# Side-chain changes in a minibinder against a DUF2267 domain-containing protein

The site on this DUF2267 domain-containing protein from Hyphomicrobiales posed a problem of mixed chemistry: its helices presented a broad nonpolar surface interspersed with acidic and basic side chains. The starting design was a 67-residue minibinder with two helices. Nothing was measured in a laboratory, and all structures and outcomes came from computational prediction.

Target sequence: MNEIISRIAAAAGISEETALEAVTIILNFLKKDGPQEEVDKVIAAMPGAENLVSAEERGGGMLGNMLGGAMGAMGALNKLTSAGLDMGEIQTVTRELVKVAREHAGDEIVDKVIDGIPGLGQIV

Starting binder sequence: DDEDDDIITLAFLIRLLLAAIRALRLMGAGSEETRRKIRRFERMAEEFAEEFAREIRRRRRKKKKKQ

Backbone model:
């Protein structure tokens, strides 16, 4: 995980502490609101990613599940912007995380994660 | 393939922002704090959409060069 965080931080031009926080926010959003089987495979394939995700996020778990991915999306964006990331940094972190995930878990599983986020489909 | 990741990332981020805006509107637009967050996320979505359009044009030019 440290090599992954260092790569993302360098690409986005942010500190490793900020990159770790951003990746943690994104992975927890995916764990909560993404397709469970595919997200679990991606997390298991990336070294140390399991340590970043919480098995339970009780503060918004039940209510967040009832409202779907829209509440999760709002939470994730609020957290990312509160961590100090601007638009370009969010874009670069996300793109590099996608690249790293493909390298470890393969293109098919990652594509399923991105396409399978049900809260976003419900809103569109 | 790296350009595919750029397009996918932008599309994902735009969808994420639109979902967040909808959630904020459902919570009620009576609060000035909520309205400020909606405007912030709308501006972000517009900027990502502009980048998405630029990337699509770049890909169309590359396809023409390959033909």
């Amino acid at each position: 995980m440290n090599e992954i965080i260092s790569r993302i931080a360098a690409a986005a031009g942010i500190s490793e502490e900020t990159a770790l926080e951003a990746v943690t926010i994104i992975l927890n959003f995916l764990k909560k609101d993404g397709p469970q089987e595919e997200v679990d495979k991606v997390i298991a394939a990336m070294p140390g990613a399991e340590n970043l995700v919480s098995a339970e996020e009780r503060g918004g778990g039940m209510l967040g599940n009832m409202l779907g991915g829209a509440m999760g999306a709002m939470g994730a964006l609020n957290k990312l912007t509160s961590a100090g990331l601007d638009m370009g940094e969010i874009q670069t972190v996300t793109r590099e995380l996608v690249k790293v995930a493909r390298e470890h878990a393969g293109d098919e599983i990652v594509d399923k994660v991105i396409d399978g986020i049900p809260g976003l489909g419900q809103i569109v | 393939d790296d350009e595919d990741d750029d397009i996918i990332t932008l599309a994902f981020l735009i969808r994420l922002l639109l979902a967040a805006i909808r959630a904020l509107r459902l919570m009620g637009a009576g609060s000035e704090e909520t309205r400020r967050k909606i405007r912030r996320f709308e501006r972000m979505a517009e900027e990502f959409a502009e980048e998405f359009a630029r990337e699509i044009r770049r890909r169309r030019r590359k396809k023409k060069k390959k033909q």

Each trial changed the binder and was compared with the baseline, the best design up to that point.

## Leucine 16 to tyrosine and arginine 22 to tyrosine

Introducing leucine 16 to tyrosine and arginine 22 to tyrosine sharply decreased predicted affinity. In the binder's first helix, Leu16 had rested against target Phe29, Ala73 and Leu77, while Arg22 only grazed target Ile123. The variant could not be placed reliably. Crowding at position 16 was plausible, but neither change was isolated.

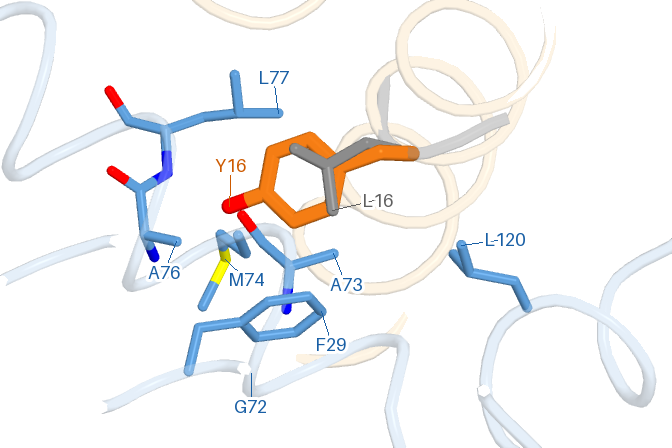
Leucine 16 to tyrosine, laid onto the baseline pose near target Phe29, Ala73 and Leu77, with the old side chain gray, the new one orange and target residues blue. Here and below, any dashes link polar atoms that lie close in one sampled model; a bond that most other predictions lack is treated as absent in the text.

## Phenylalanine 48 to tyrosine

With phenylalanine 48 to tyrosine, recognition of the target was predicted to improve. This second-helix residue had touched target Met87 and Gln91. Tyrosine kept the Met87 contact and added a hydrogen bond to its backbone, which probably explained the gain. The variant became the baseline.

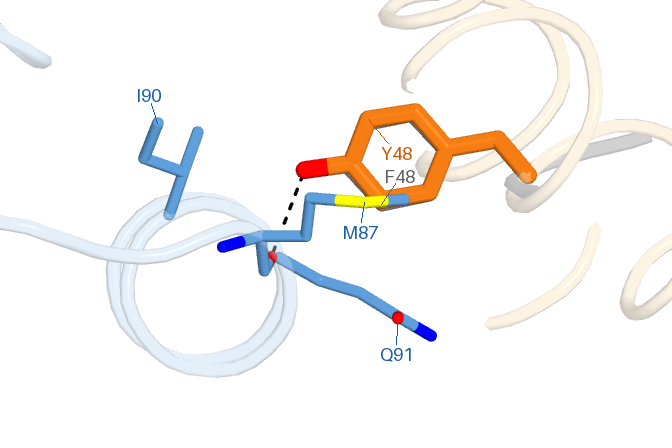
Phenylalanine 48 to tyrosine, with target Met87, Ile90 and Gln91.

## Aspartate 5 to arginine

Once aspartate 5 to arginine was in the sequence, computed affinity was lower. Early in the binder's first helix, Asp5 had formed a salt bridge with target Arg102. Arginine lost it and lay against target Lys99, where the two positive charges probably repelled each other. Asp5 stayed in the baseline.

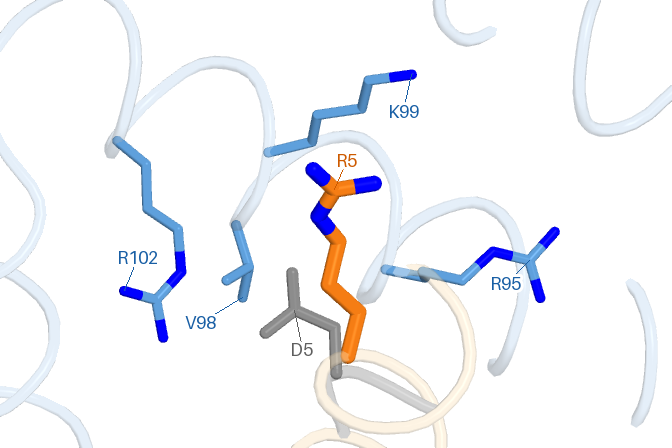
Aspartate 5 to arginine, with target Arg95, Val98, Lys99 and Arg102.

## Leucine 16 to lysine

According to the structural model, leucine 16 to lysine greatly decreased binding. No dependable pose emerged, so the new contacts were unknown. Burying a charge among target Phe29, Ala73 and Leu77 would be costly, and both failed replacements of binder Leu16 were consistent with a pocket suited to a medium-sized nonpolar group.

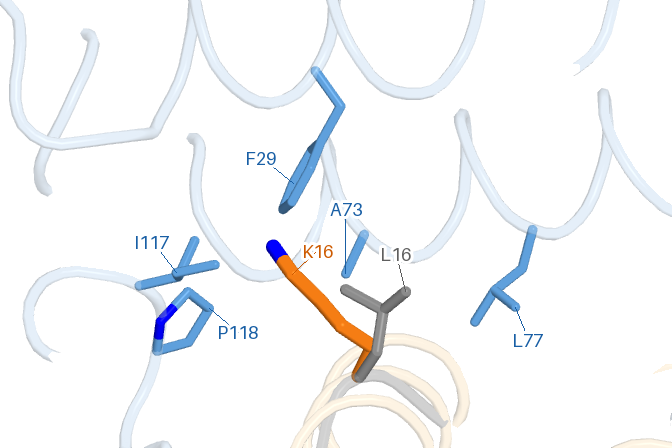
Leucine 16 to lysine, laid onto the baseline pose near target Phe29, Ala73 and Leu77.

## Leucine 24 to isoleucine and tyrosine 48 to leucine

On combining leucine 24 to isoleucine with tyrosine 48 to leucine, expected affinity fell steeply. Binder Leu24, in the first helix, had contacted target Met74, and binder Tyr48 had engaged target Met87. The complex was too uncertain to interpret. Leucine lacks tyrosine's ring and hydroxyl, and isoleucine suits helices less well than leucine, so either change could have contributed.

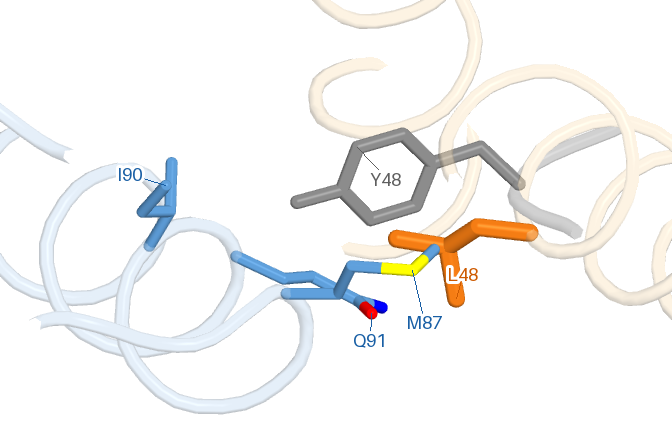
Tyrosine 48 to leucine, laid onto the baseline pose near target Met87, Ile90 and Gln91.

## Aspartate 5 to valine and alanine 20 to serine

Introducing aspartate 5 to valine and alanine 20 to serine increased predicted affinity. Binder Val5 traded the salt bridge with target Arg102 for packing against target Arg95, Val98, Lys99 and Arg102, whose long basic side chains have nonpolar stems. Midway along the same helix, binder Ser20 kept alanine's contact with target Met74 and added hydrogen bonds to the backbone of target Ala73 and Met74. The trial did not separate these effects, and both changes entered the baseline.

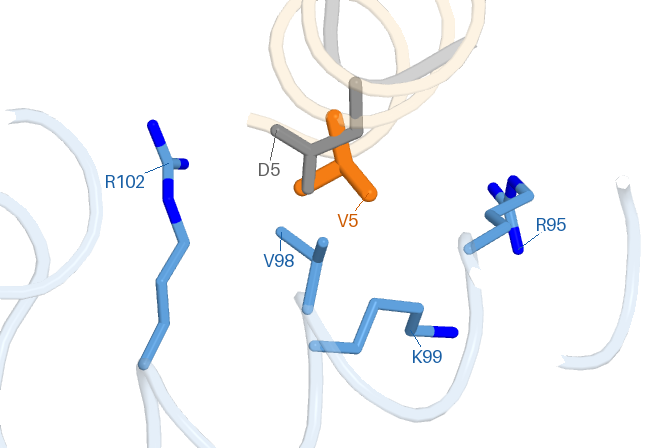
Aspartate 5 to valine, with target Arg95, Val98, Lys99 and Arg102.

## Alanine 19 to glycine, isoleucine 56 to valine and arginine 59 to tyrosine

With alanine 19 to glycine, isoleucine 56 to valine and arginine 59 to tyrosine, modelled recognition improved. Binder Ala19 had touched target Ala70 and Leu120, whereas glycine only brushed target Ala70 and Ala73. Two second-helix positions gained their first steady contacts: binder Val56 met target Leu120 and Ile123, and binder Tyr59 lay against target Ile114 and hydrogen-bonded to target Asp111.

The pose also shifted. Recruiting more of the second helix may have helped, but no single change could be credited. All three were carried forward.

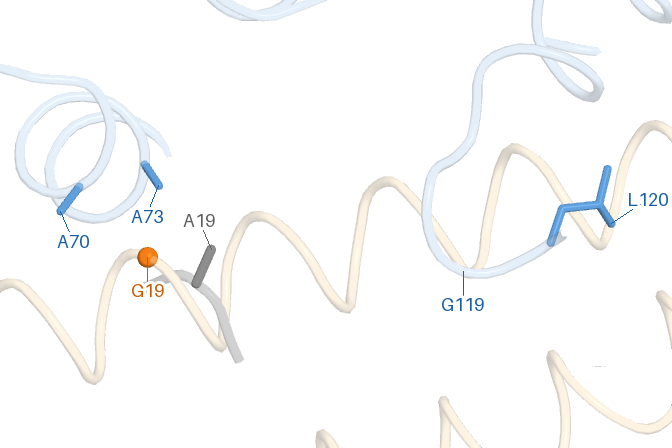
Alanine 19 to glycine, with target Ala70, Ala73 and Leu120.

## Isoleucine 7 to valine

Once isoleucine 7 to valine was present, predicted affinity was higher. Both side chains touched target Ile114 from the first helix. New contacts appeared elsewhere, with binder Arg57 reaching target Val124 and binder Arg60 hydrogen-bonding to the backbone of target Ile123. The smaller residue may have let the binder settle differently. The variant became the baseline.

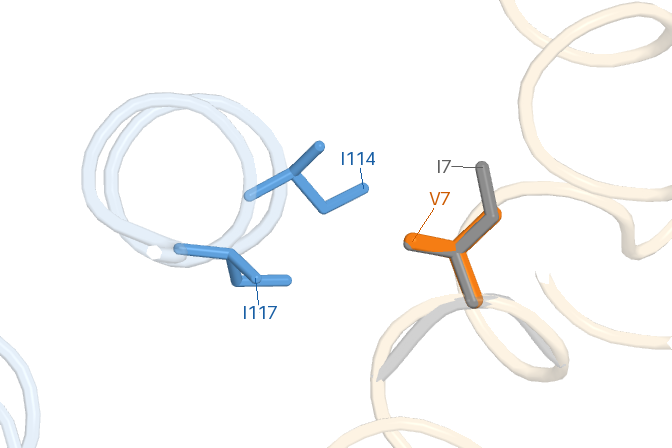
Isoleucine 7 to valine, with target Ile114 and Ile117.

## Leucine 17 to alanine

According to the model, leucine 17 to alanine greatly weakened binding. In the baseline pose, this first-helix leucine rested on target Met87, whereas alanine only skimmed target Leu77. The pose moved, and binder Asp2 lost its salt bridges with target Arg95 and Arg102. Leucine's nonpolar bulk appeared to hold the helix in place, and it was retained.

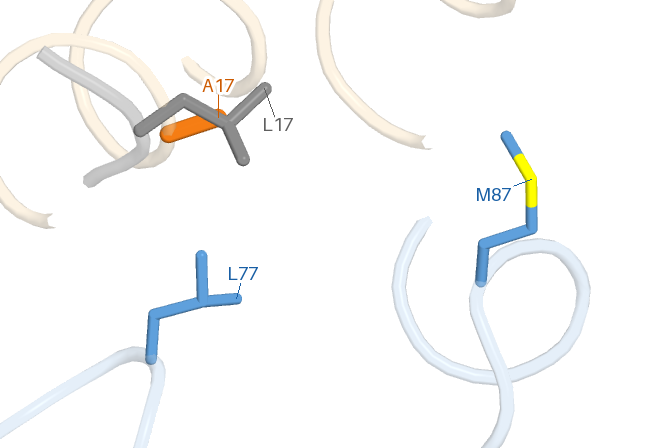
Leucine 17 to alanine, with target Leu77 and Met87.

## Arginine 15 to tyrosine

In the case of arginine 15 to tyrosine, expected affinity dropped substantially. From the first helix, binder Arg15 had lain against target Phe29, formed a salt bridge with target Asp33 and hydrogen-bonded to the backbone of target Gly69. Tyrosine touched target Phe29 and Ile117 but made neither polar interaction. The added packing apparently could not compensate, and the change was discarded.

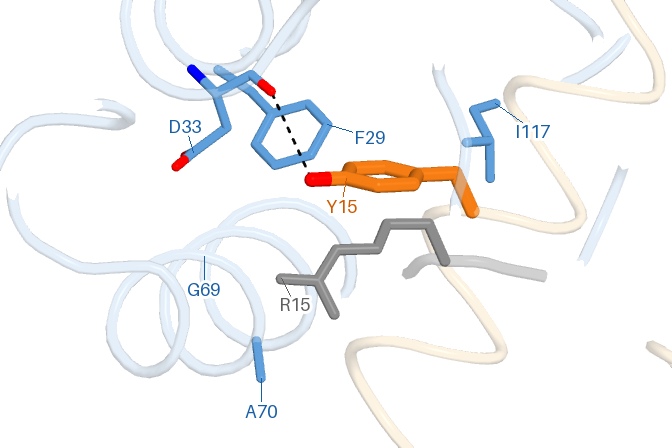
Arginine 15 to tyrosine, with target Phe29, Asp33, Gly69 and Ile117.

## Phenylalanine 12 to leucine

Introducing phenylalanine 12 to leucine decreased computed affinity. The ring had projected from the binder's first helix to target Ile26, Phe29, Leu30 and Thr94. Leucine reached only Leu30 and Thr94, probably underfilling this largely nonpolar pocket. Binder Phe12 was kept.

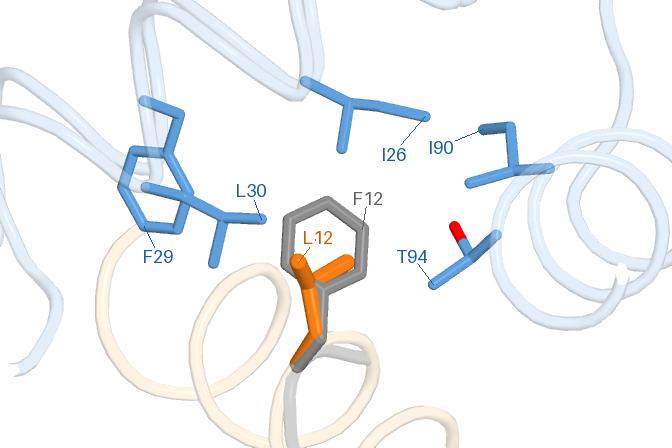
Phenylalanine 12 to leucine, with target Ile26, Phe29, Leu30 and Thr94.

## Phenylalanine 52 to leucine

With phenylalanine 52 to leucine, predicted recognition continued essentially unaltered. The second-helix ring had sat against target Leu120 and Ile123, which leucine touched only lightly. Close packing from this position thus seemed to contribute little. The baseline was unchanged.

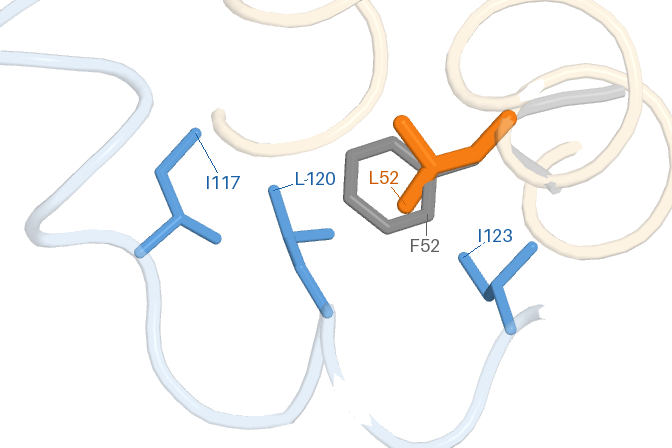
Phenylalanine 52 to leucine, with target Ile117, Leu120 and Ile123.

## Threonine 9 to asparagine

Once threonine 9 to asparagine was in place, modelled affinity was far lower. Binder Thr9, in the first helix, had fitted against target Gln91, Thr94 and Arg95. The variant gave no trustworthy arrangement to inspect. Asparagine is more polar and lacks threonine's methyl branch, which may have spoiled a close fit. Threonine was retained.

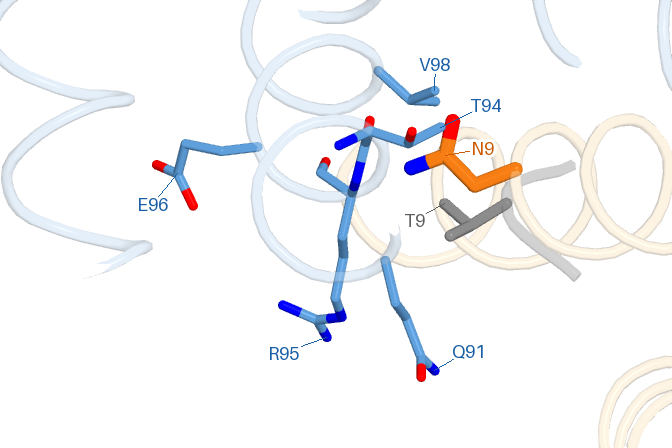
Threonine 9 to asparagine, laid onto the baseline pose near target Gln91, Thr94 and Arg95.

## Tyrosine 48 to proline

According to the structural model, tyrosine 48 to proline severely reduced binding. Binder Tyr48 still contacted target Met87 in the baseline, but the variant's position could not be established. Proline removed the ring and, lacking a backbone amide hydrogen, probably disrupted the second helix. It was rejected.

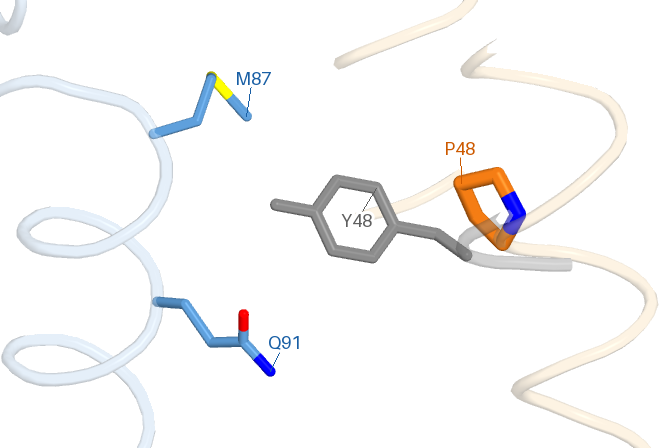
Tyrosine 48 to proline, laid onto the baseline pose near target Met87 and Gln91.

## Serine 20 to alanine

When serine 20 to alanine was made, expected affinity decreased sharply. This reversion isolated one of the earlier paired changes and supported serine in the current baseline. Both residues touched target Met74, however, and serine's earlier hydrogen bonds were no longer evident, so local contacts did not explain the loss. More distant contacts disappeared, including that of binder Leu13 with target Ile90. Serine stayed.

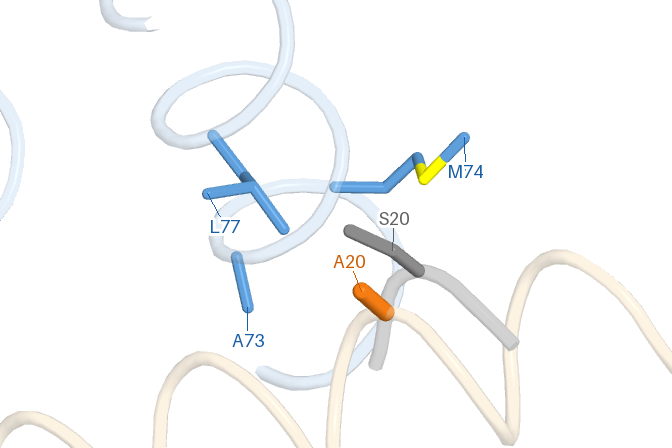
Serine 20 to alanine, with target Ala73, Met74 and Leu77.

## Aspartate 4 to glutamate

Introducing aspartate 4 to glutamate greatly decreased predicted affinity. At the start of the binder's first helix, both acids formed a salt bridge with target Arg102, touched target Val110 and lay near the like-charged target Asp107. These similar contacts did not account for the result. The longer side chain may have disturbed its neighbors, since binder Asp2, Ile8 and Ala11 lost contacts with target Arg102, Ile114 and Ile117, respectively. The change was not kept.

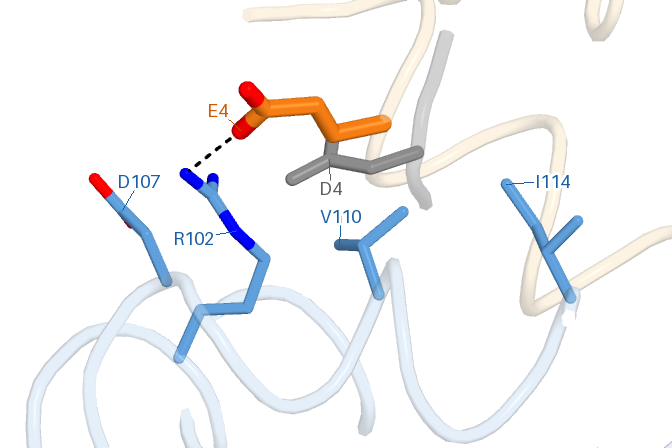
Aspartate 4 to glutamate, with target Arg102, Asp107, Val110 and Ile114.

## The resulting design

The best design was the baseline established by isoleucine 7 to valine. It differed from the start at Val5, Val7, Gly19, Ser20, Tyr48, Val56 and Tyr59. It was predicted to bind far better than the starting design, and its interface was modelled with confidence.

Final binder sequence: DDEDVDVITLAFLIRLLLGSIRALRLMGAGSEETRRKIRRFERMAEEYAEEFAREVRRYRRKKKKKQ

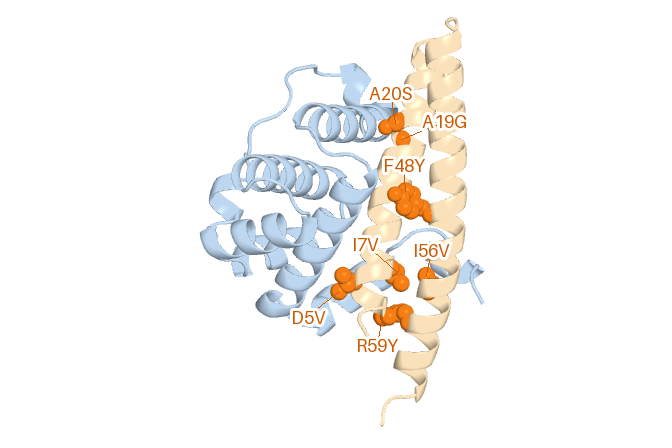
The whole final complex, with the target pale blue, the binder pale orange and side chains that differ from the start as orange spheres.

## What the predictions favored for this target

The binder's first helix carried most of the interface. The predictions favored a large aromatic at binder position 12, and leucines at 16 and 17 facing target Phe29 and Met87. They also favored binder Arg15 pairing with target Asp33, a short acid at 4 beside target Arg102, and compact side chains in Val7, Thr9 and Ser20.

On the second helix, tyrosine was preferred at binder position 48, while 52 tolerated leucine. Binder Val5, Gly19, Val56 and Tyr59 were supported only as parts of combined changes.

The predictions argued against positive charge at binder positions 5 and 16, smaller side chains at 12 and 17, loss of arginine's polar interactions at 15, and proline at 48. Even conservative replacements at positions 4, 9 and 20 carried large predicted costs.